Engineer: The target is a DUF739 family protein, with this sequence: MGFDYAKLKGRITEIYGSQSEFAKAMELSERSISLKLNGRVPFSQPEISRALALLNLDVTQASDYFFALKVQ

The starting design is a minibinder of 89 residues: MDKKLLKKLDKMSDKEAEKLVKSFEKVKKQIQKLPEEEKGQQLADLYLFAKYLAEEYGDPLDPNKRKKLEKAHSMFTEEELEEIIKALQ

Predicted structure:
Amino acid sequence: MGFDYAKLKGRITEIYGSQSEFAKAMELSERSISLKLNGRVPFSQPEISRALALLNLDVTQASDYFFALKVQ
Amino acid sequence: MDKKLLKKLDKMSDKEAEKLVKSFEKVKKQIQKLPEEEKGQQLADLYLFAKYLAEEYGDPLDPNKRKKLEKAHSMFTEEELEEIIKALQ
């Protein structure tokens, strides 16, 4: 059971319009972003930090976007 | 660490830092409800991010920054740290 990225995906669409545009801003491949958002590969600590800044989110919101648990 | 995020951490009041710690404690408690074989890695992920933030902000020679670093370290019990170490091996 991995972290739930539904809220993060919604924020990406709101700010960047697509995961492709977000991947460019993160300086990561589209494949890398897709794997991370599907829970196959974790976000590194620097990647979380960069994502928060790019998405205009505060560190106090990190738990809501990157450490949310799936309901199962 | 991203320069924009680091500037926000540097300006963070004690009250804001406490809010951050409480948000991580909430996640930690939710992780502890998972089956034993699942919780170690997610607890490690949370710990490593908390440690990353504390190391980028903390300076043990500066009393104000030392206080915030010590608060970050106190987020995890000895038992939880053992679970994290096991998960990282």

What site does it occupy?

Analyst: A mostly helical surface with adjoining loops. All structures and outcomes here are computed by a model, and none is measured. Binder helix 1 lies against target Ser49, Ala53 and Val59, helix 2 runs from target Val59 to Leu69, and helix 3 covers target Phe3, Phe67 and the stretch from Gln45 to Ser49.

Engineer: Call the best design so far the template. What comes of changing binder glutamine 42 to leucine, in helix 3?

Analyst: Predicted binding is stronger, and this becomes the template. Gln42 rests on target Gly2 and Phe3 and hydrogen bonds to the backbone of target Met1. Leucine keeps the packing without that bond, and a bond from the binder's Asp2 backbone to target Ser49 also goes. A nonpolar neighbour may suit Phe3 well enough to outweigh both losses.

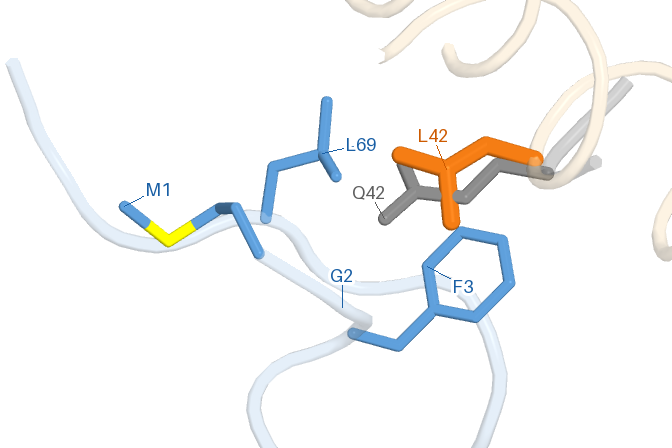
Glutamine 42 to leucine, with the old side chain gray, the new one orange, and target Met1, Gly2, Phe3 and Leu69 blue. Only one of the repeated predictions is pictured each time, with dashes for its possible hydrogen bonds; a bond that most other predictions lack is treated as absent in the text.

Engineer: And aspartate 45 to lysine with tyrosine 52 to glutamine, in the same helix?

Analyst: By the model, that design is far less likely to bind. In the template, Asp45 meets target Phe3, while Tyr52 spans target Gln45, Pro46 and Ser49. The variant has no reliable placement, and the two effects cannot be separated.

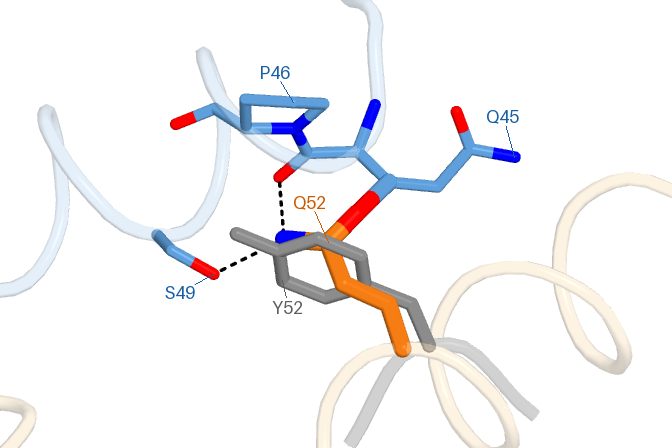
Tyrosine 52 to glutamine, with target Gln45, Pro46 and Ser49.

Engineer: What about tyrosine 52 to isoleucine alone?

Analyst: Predicted binding is much weaker, with no convincing docked arrangement. Isoleucine is hydrophobic but short and branched, so it probably cannot replace a flat ring lying across three target residues.

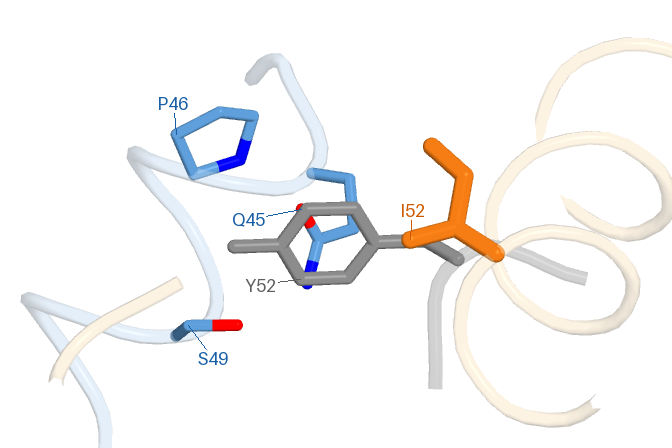
Tyrosine 52 to isoleucine, beside target Gln45, Pro46 and Ser49.

Engineer: How about lysine 4 to isoleucine in helix 1, plus methionine 12 to valine in the following loop?

Analyst: Predicted binding is about unchanged, so the template stays. Isoleucine touches target Ala53 just as lysine does. Valine gives up methionine's faint contact with target Val59, and binder Asp2 leaves Ala53. Neither contact appears essential.

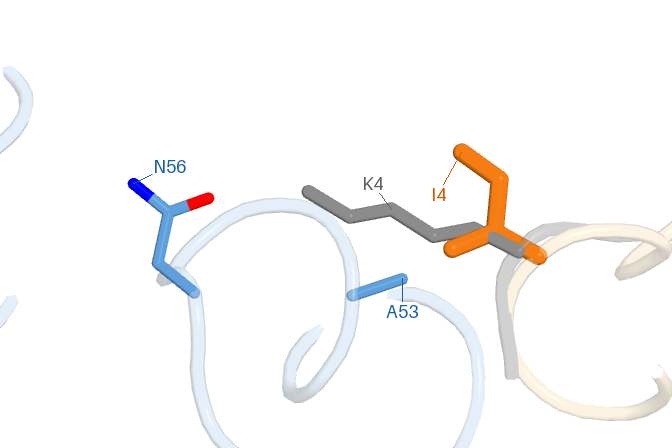
Lysine 4 to isoleucine, with target Ala53 and Asn56.

Engineer: What follows from isoleucine 31 to tyrosine in helix 2, with aspartate 45 to phenylalanine?

Analyst: The pair is expected to reduce affinity greatly. Both original residues lean on target Phe3. Two added rings might crowd that spot, but the modelled complex is too uncertain to show it.

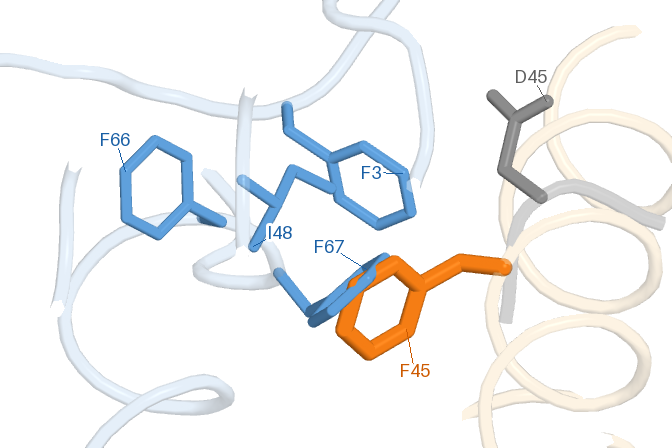
Aspartate 45 to phenylalanine, laid onto the template's pose, with target Phe3, Ile48, Phe66 and Phe67.

Engineer: And serine 23 to tyrosine, in helix 2?

Analyst: Predicted binding is sharply reduced. Serine only grazes target Thr60 and Ser63, yet with tyrosine the binder has no dependable position. The likely reason is lack of room: a light contact need not mean there is space to fill.

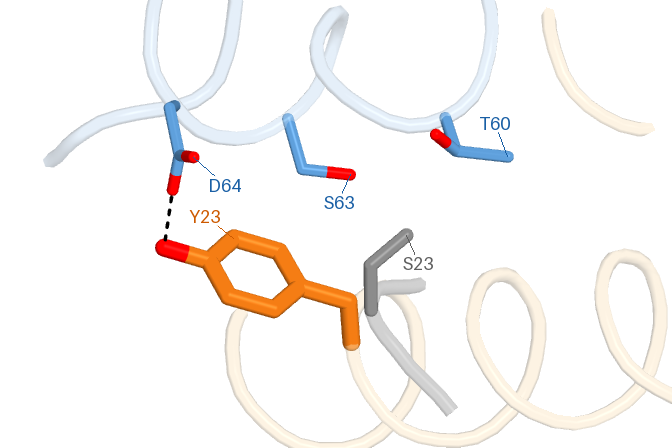
Serine 23 to tyrosine, near target Thr60, Ser63 and Asp64.

Engineer: What of valine 27 to tryptophan in helix 2, with phenylalanine 49 to tyrosine in helix 3?

Analyst: The model makes binding far less likely. Val27 sits against target Ser63 and Phe67, and Phe49 nestles among target Gln45, Ile48, Ala62 and Phe67. Both substitutions add bulk around Phe67, which may overfill the area, though the new contacts cannot be established.

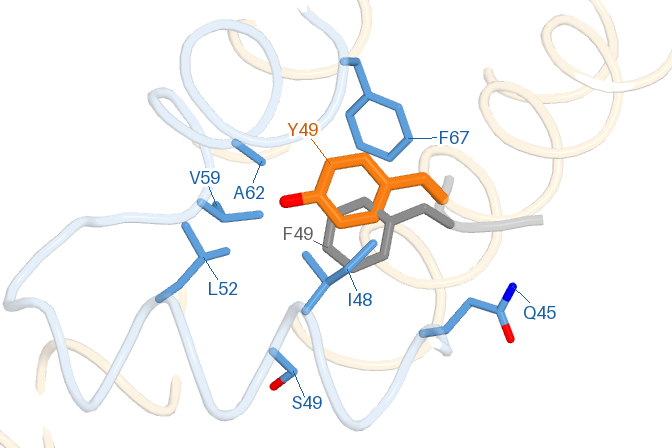
Phenylalanine 49 to tyrosine, laid onto the template's pose, with target Gln45, Ile48, Ala62 and Phe67.

Engineer: How does tyrosine 52 to serine fare?

Analyst: Predicted binding is weaker. Serine still reaches target Gln45 but loses Pro46 and Ser49, and binder Lys19 parts from target Thr60. That suggests the ring's breadth matters. The contacts do not explain why serine costs less than isoleucine.

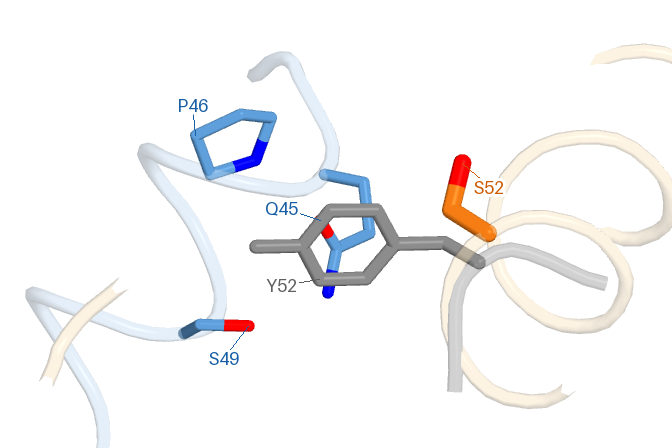
Tyrosine 52 to serine, with target Gln45, Pro46 and Ser49.

Engineer: Consider leucine 20 to tyrosine in helix 2, with leucine 46 to arginine in helix 3.

Analyst: Expected affinity falls steeply, and no trustworthy complex emerges. Leu20 covers target Val59 and Thr60, and Leu46 lies on target Phe67. A larger ring at the first patch or a charge at the second could each disturb this largely nonpolar packing.

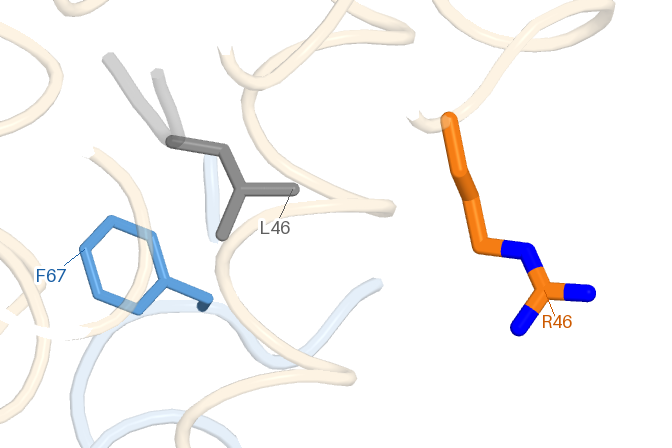
Leucine 46 to arginine, laid onto the template's pose, with target Phe67.

Engineer: At the binder's amino terminus, what do methionine 1 to arginine and aspartate 2 to leucine do?

Analyst: They leave predicted binding much the same, and neither is kept. Position 1 trades a glancing contact with target Ser49 for one with Leu54. Position 2 lets go of target Arg50 and Ala53, and binder Leu20 loses target Val59. This end of the binder seems to contribute little.

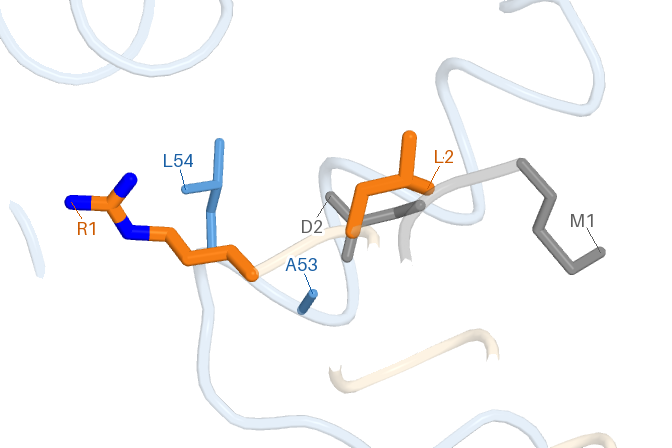
Methionine 1 to arginine and aspartate 2 to leucine, with the old binder laid onto the new pose beside target Ala53 and Leu54.

Engineer: And lysine 4 to alanine with phenylalanine 49 to arginine?

Analyst: Predicted binding is far weaker, and the binder's placement is unresolved. Lys4 touches only target Ala53 and tolerates isoleucine, so suspicion falls on putting a charge into Phe49's mostly hydrophobic pocket. The pairing leaves that unproven.

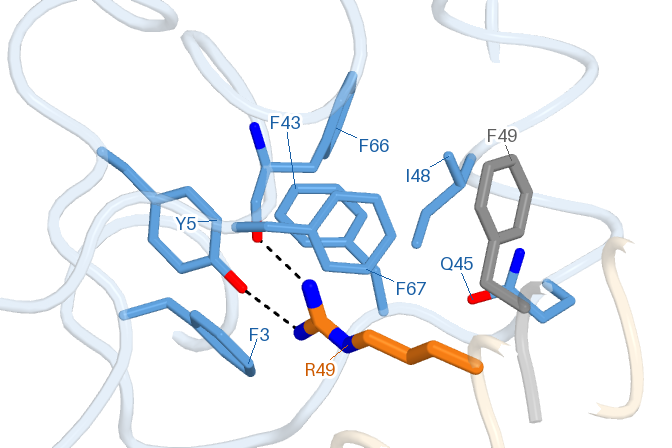
Phenylalanine 49 to arginine, among target Phe3, Gln45, Ile48 and Phe67.

Engineer: What about aspartate 2 to serine with phenylalanine 49 to leucine?

Analyst: This design is much less likely to bind, by the model, which cannot place it securely. Asp2's contacts with target Arg50 and Ala53 already look dispensable. More plausibly, leucine fails to fill the ring's space between target Ile48, Ala62 and Phe67.

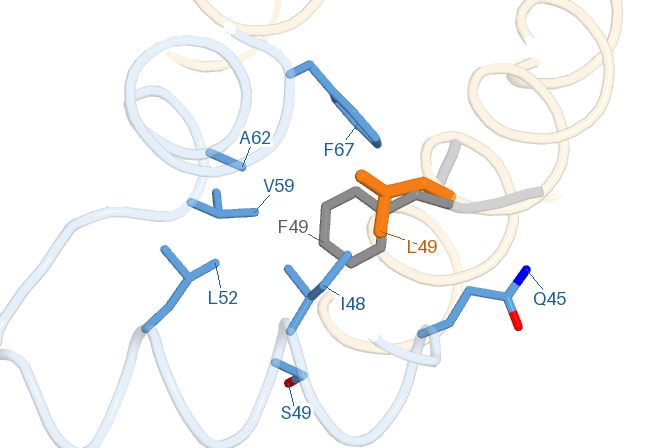
Phenylalanine 49 to leucine, with target Gln45, Ile48, Ala62 and Phe67.

Engineer: Suppose phenylalanine 49 to leucine comes with glutamate 16 to asparagine, in helix 2.

Analyst: Predicted binding is again greatly reduced, with no settled arrangement. Glu16 merely brushes target Thr60. Two designs now share Leu49 and a large loss, which points toward that substitution, although it never appears alone.

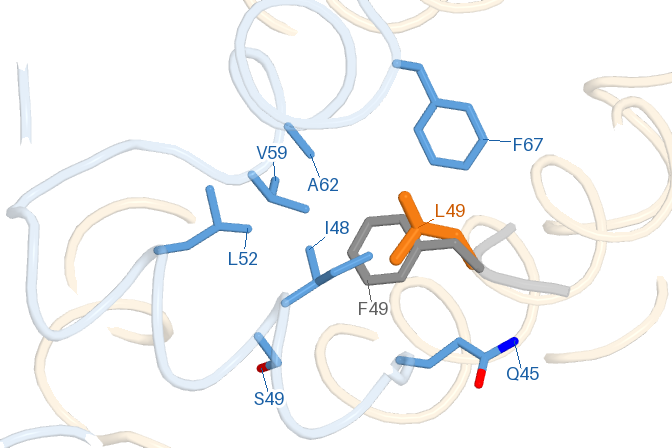
Phenylalanine 49 to leucine, amid target Ile48, Leu52, Val59, Ala62 and Phe67.

Engineer: How about methionine 1 to tyrosine with tyrosine 52 to valine?

Analyst: A large drop in affinity is expected, and the new contacts are uncertain. Binder Met1 hardly reaches target Ser49, whereas Tyr52 covers it along with Gln45 and Pro46. Valine probably shares isoleucine's difficulty in replacing the ring.

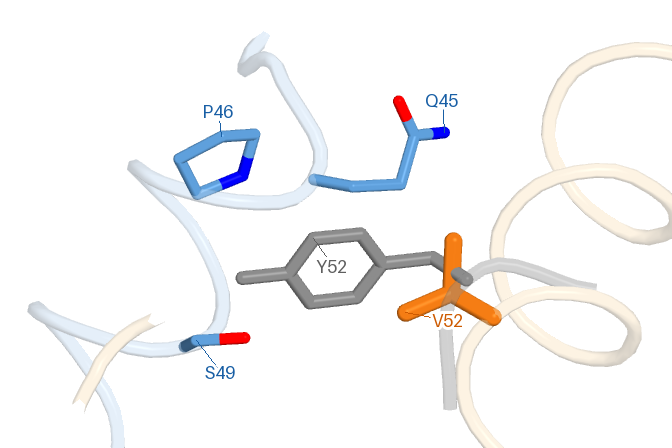
Tyrosine 52 to valine, with target Gln45, Pro46 and Ser49.

Engineer: And phenylalanine 49 to tyrosine together with tyrosine 52 to arginine?

Analyst: Predicted binding is reduced. Tyr49 retains the contacts with target Gln45, Ile48, Ala62 and Phe67, so the pocket appears to accept a similar ring. Arg52 keeps only target Gln45. Losing Pro46 and Ser49 may explain the decline, though the hydroxyl at position 49 could also carry a cost.

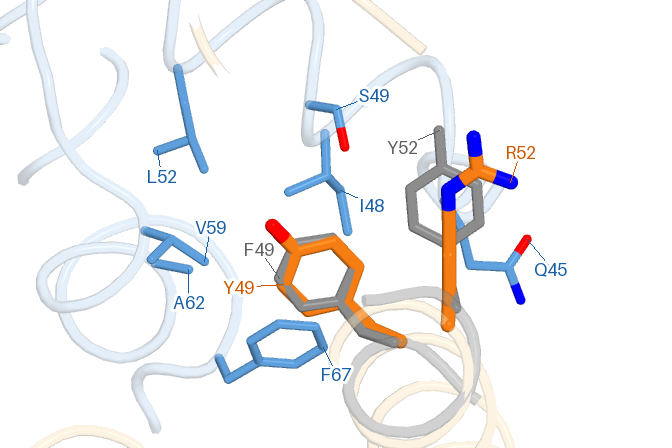
Phenylalanine 49 to tyrosine and tyrosine 52 to arginine, with target Gln45, Ile48, Ser49, Ala62 and Phe67.

Engineer: What comes of valine 27 to serine, with lysine 68 to phenylalanine in helix 4?

Analyst: Predicted binding is improved, and both substitutions join Leu42 in the template. Where valine lies against target Ser63 and Phe67, serine stays on Phe67 and hydrogen bonds to its backbone. Binder Leu5 gains target Leu52 and Val59, and the Asp2 backbone regains its bond to target Ser49. Position 68 has no lasting target contact before or after. A small polar residue may suit the exposed backbone, but an indirect effect of Phe68 is also possible.

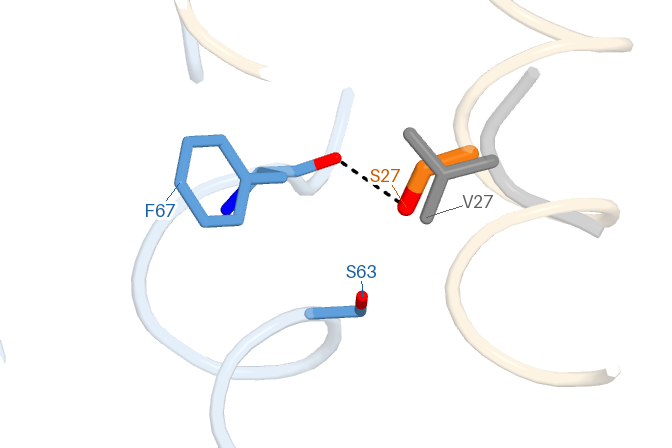
Valine 27 to serine, with target Ser63 and Phe67.

Engineer: On that template, what about isoleucine 31 to tryptophan and leucine 46 to histidine?

Analyst: Binding becomes far less likely, by the model. Ile31 touches target Phe3 and Leu69, and Leu46 meets target Phe67. Tryptophan may be too large and histidine too polar for this hydrophobic cluster, but there is no credible complex to confirm either idea.

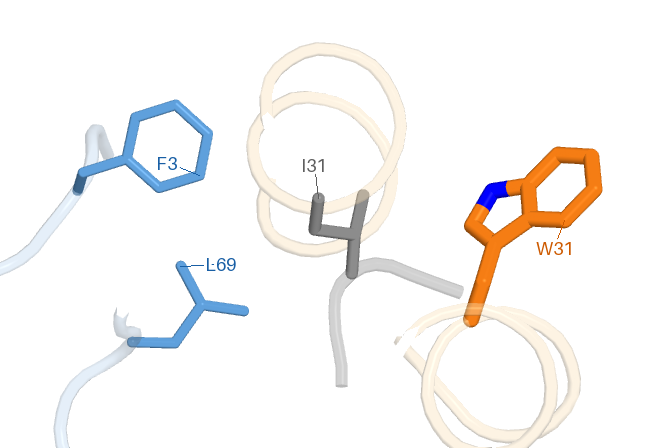
Isoleucine 31 to tryptophan, laid onto the template's pose, with target Phe3 and Leu69.

Engineer: And proline 60 to glutamate in helix 3, with lysine 71 to glutamate in helix 4?

Analyst: Together they are expected to enhance affinity greatly, and both enter the template. Neither position holds a target contact before or after, so the effect looks indirect. Binder Leu5 gains target Asp58, while binder Lys8 hydrogen bonds to target Asn56 and rests on Leu57. The bond from the Asp2 backbone to target Ser49 goes, as do Ser27's bond to target Phe67 and binder Gln30's contact with target Leu69. Removing proline might steady the helix, or the added negative charge might help, but the contacts do not account for so large a gain.

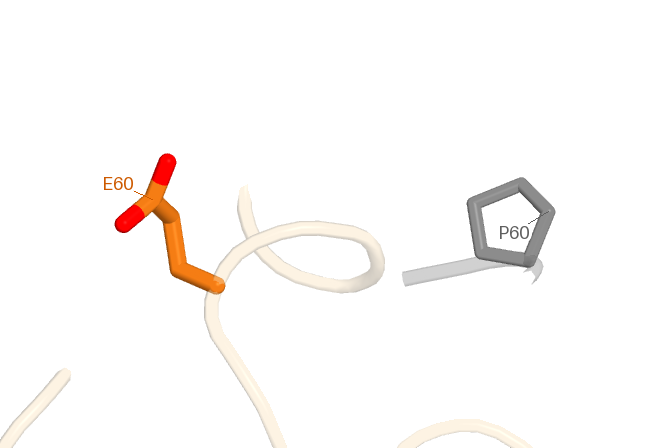
Proline 60 to glutamate, with the old binder laid onto the new pose and no target residue near enough to draw.

Engineer: How do lysine 4 to threonine and leucine 46 to phenylalanine fare?

Analyst: Predicted binding is weaker, so neither is kept. Threonine stays on target Ala53 but lacks lysine's hydrogen bond to Asn56, and Phe46 still meets target Phe67. Binder Phe24, Ile31 and Glu38 gain target Val59, Leu69 and Met1, respectively, while binder Asp2, Leu5 and Lys8 lose target Ala53, Asp58 and Leu57. The gains apparently do not repay the looser hold around helix 1.

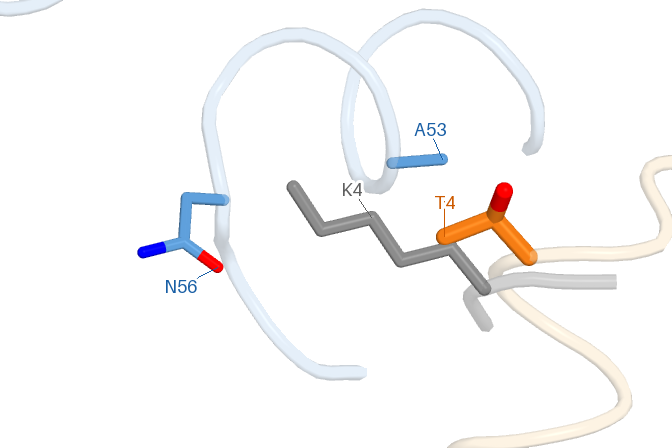
Lysine 4 to threonine, with target Ala53 and Asn56.

Engineer: Which design is best overall?

Analyst: The one combining glutamine 42 to leucine, valine 27 to serine, lysine 68 to phenylalanine, proline 60 to glutamate and lysine 71 to glutamate. Its predicted binding is far stronger than the starting design's, and its interface is modelled with confidence. Its sequence is: MDKKLLKKLDKMSDKEAEKLVKSFEKSKKQIQKLPEEEKGQLLADLYLFAKYLAEEYGDELDPNKRKFLEEAHSMFTEEELEEIIKALQ

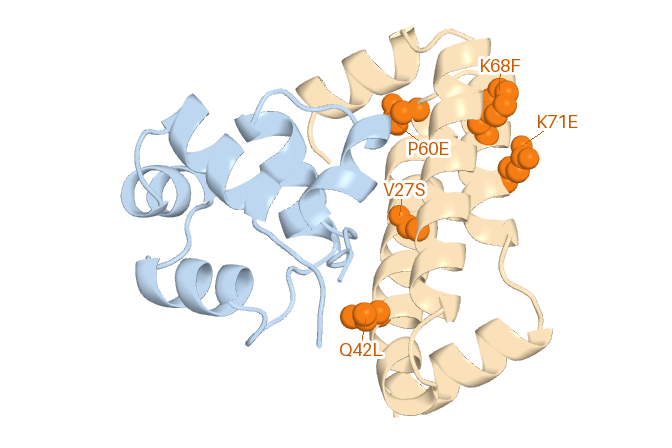
The whole final complex, with the target pale blue, the binder pale orange and side chains that differ from the start as orange spheres.

Engineer: So what does this target want from a binder?

Analyst: The predictions favor two aromatic anchors on binder helix 3: Phe49 against target Gln45, Ile48 and Phe67, and Tyr52 across target Gln45, Pro46 and Ser49. Around them they favor medium-sized aliphatic side chains, with Leu42 and Ile31 on target Phe3, Leu46 on target Phe67, and Leu5, Leu9 and Leu20 on target Val59.

Polar contacts complete the best design. Binder Ser23, through its backbone, and Ser27 hydrogen bond to target Ser63, while binder Lys4 and Lys8 bond to target Asn56. Away from the interface, the predictions favor Glu60 and Glu71 as a pair, and Phe68 in company with Ser27.

They argue against replacing Tyr52 or putting a large ring at position 23. With less certainty, because those substitutions come in pairs, they also disfavor a nonaromatic residue at 49, bulky rings at 27, 31 or 45, and a charged or polar side chain at 46.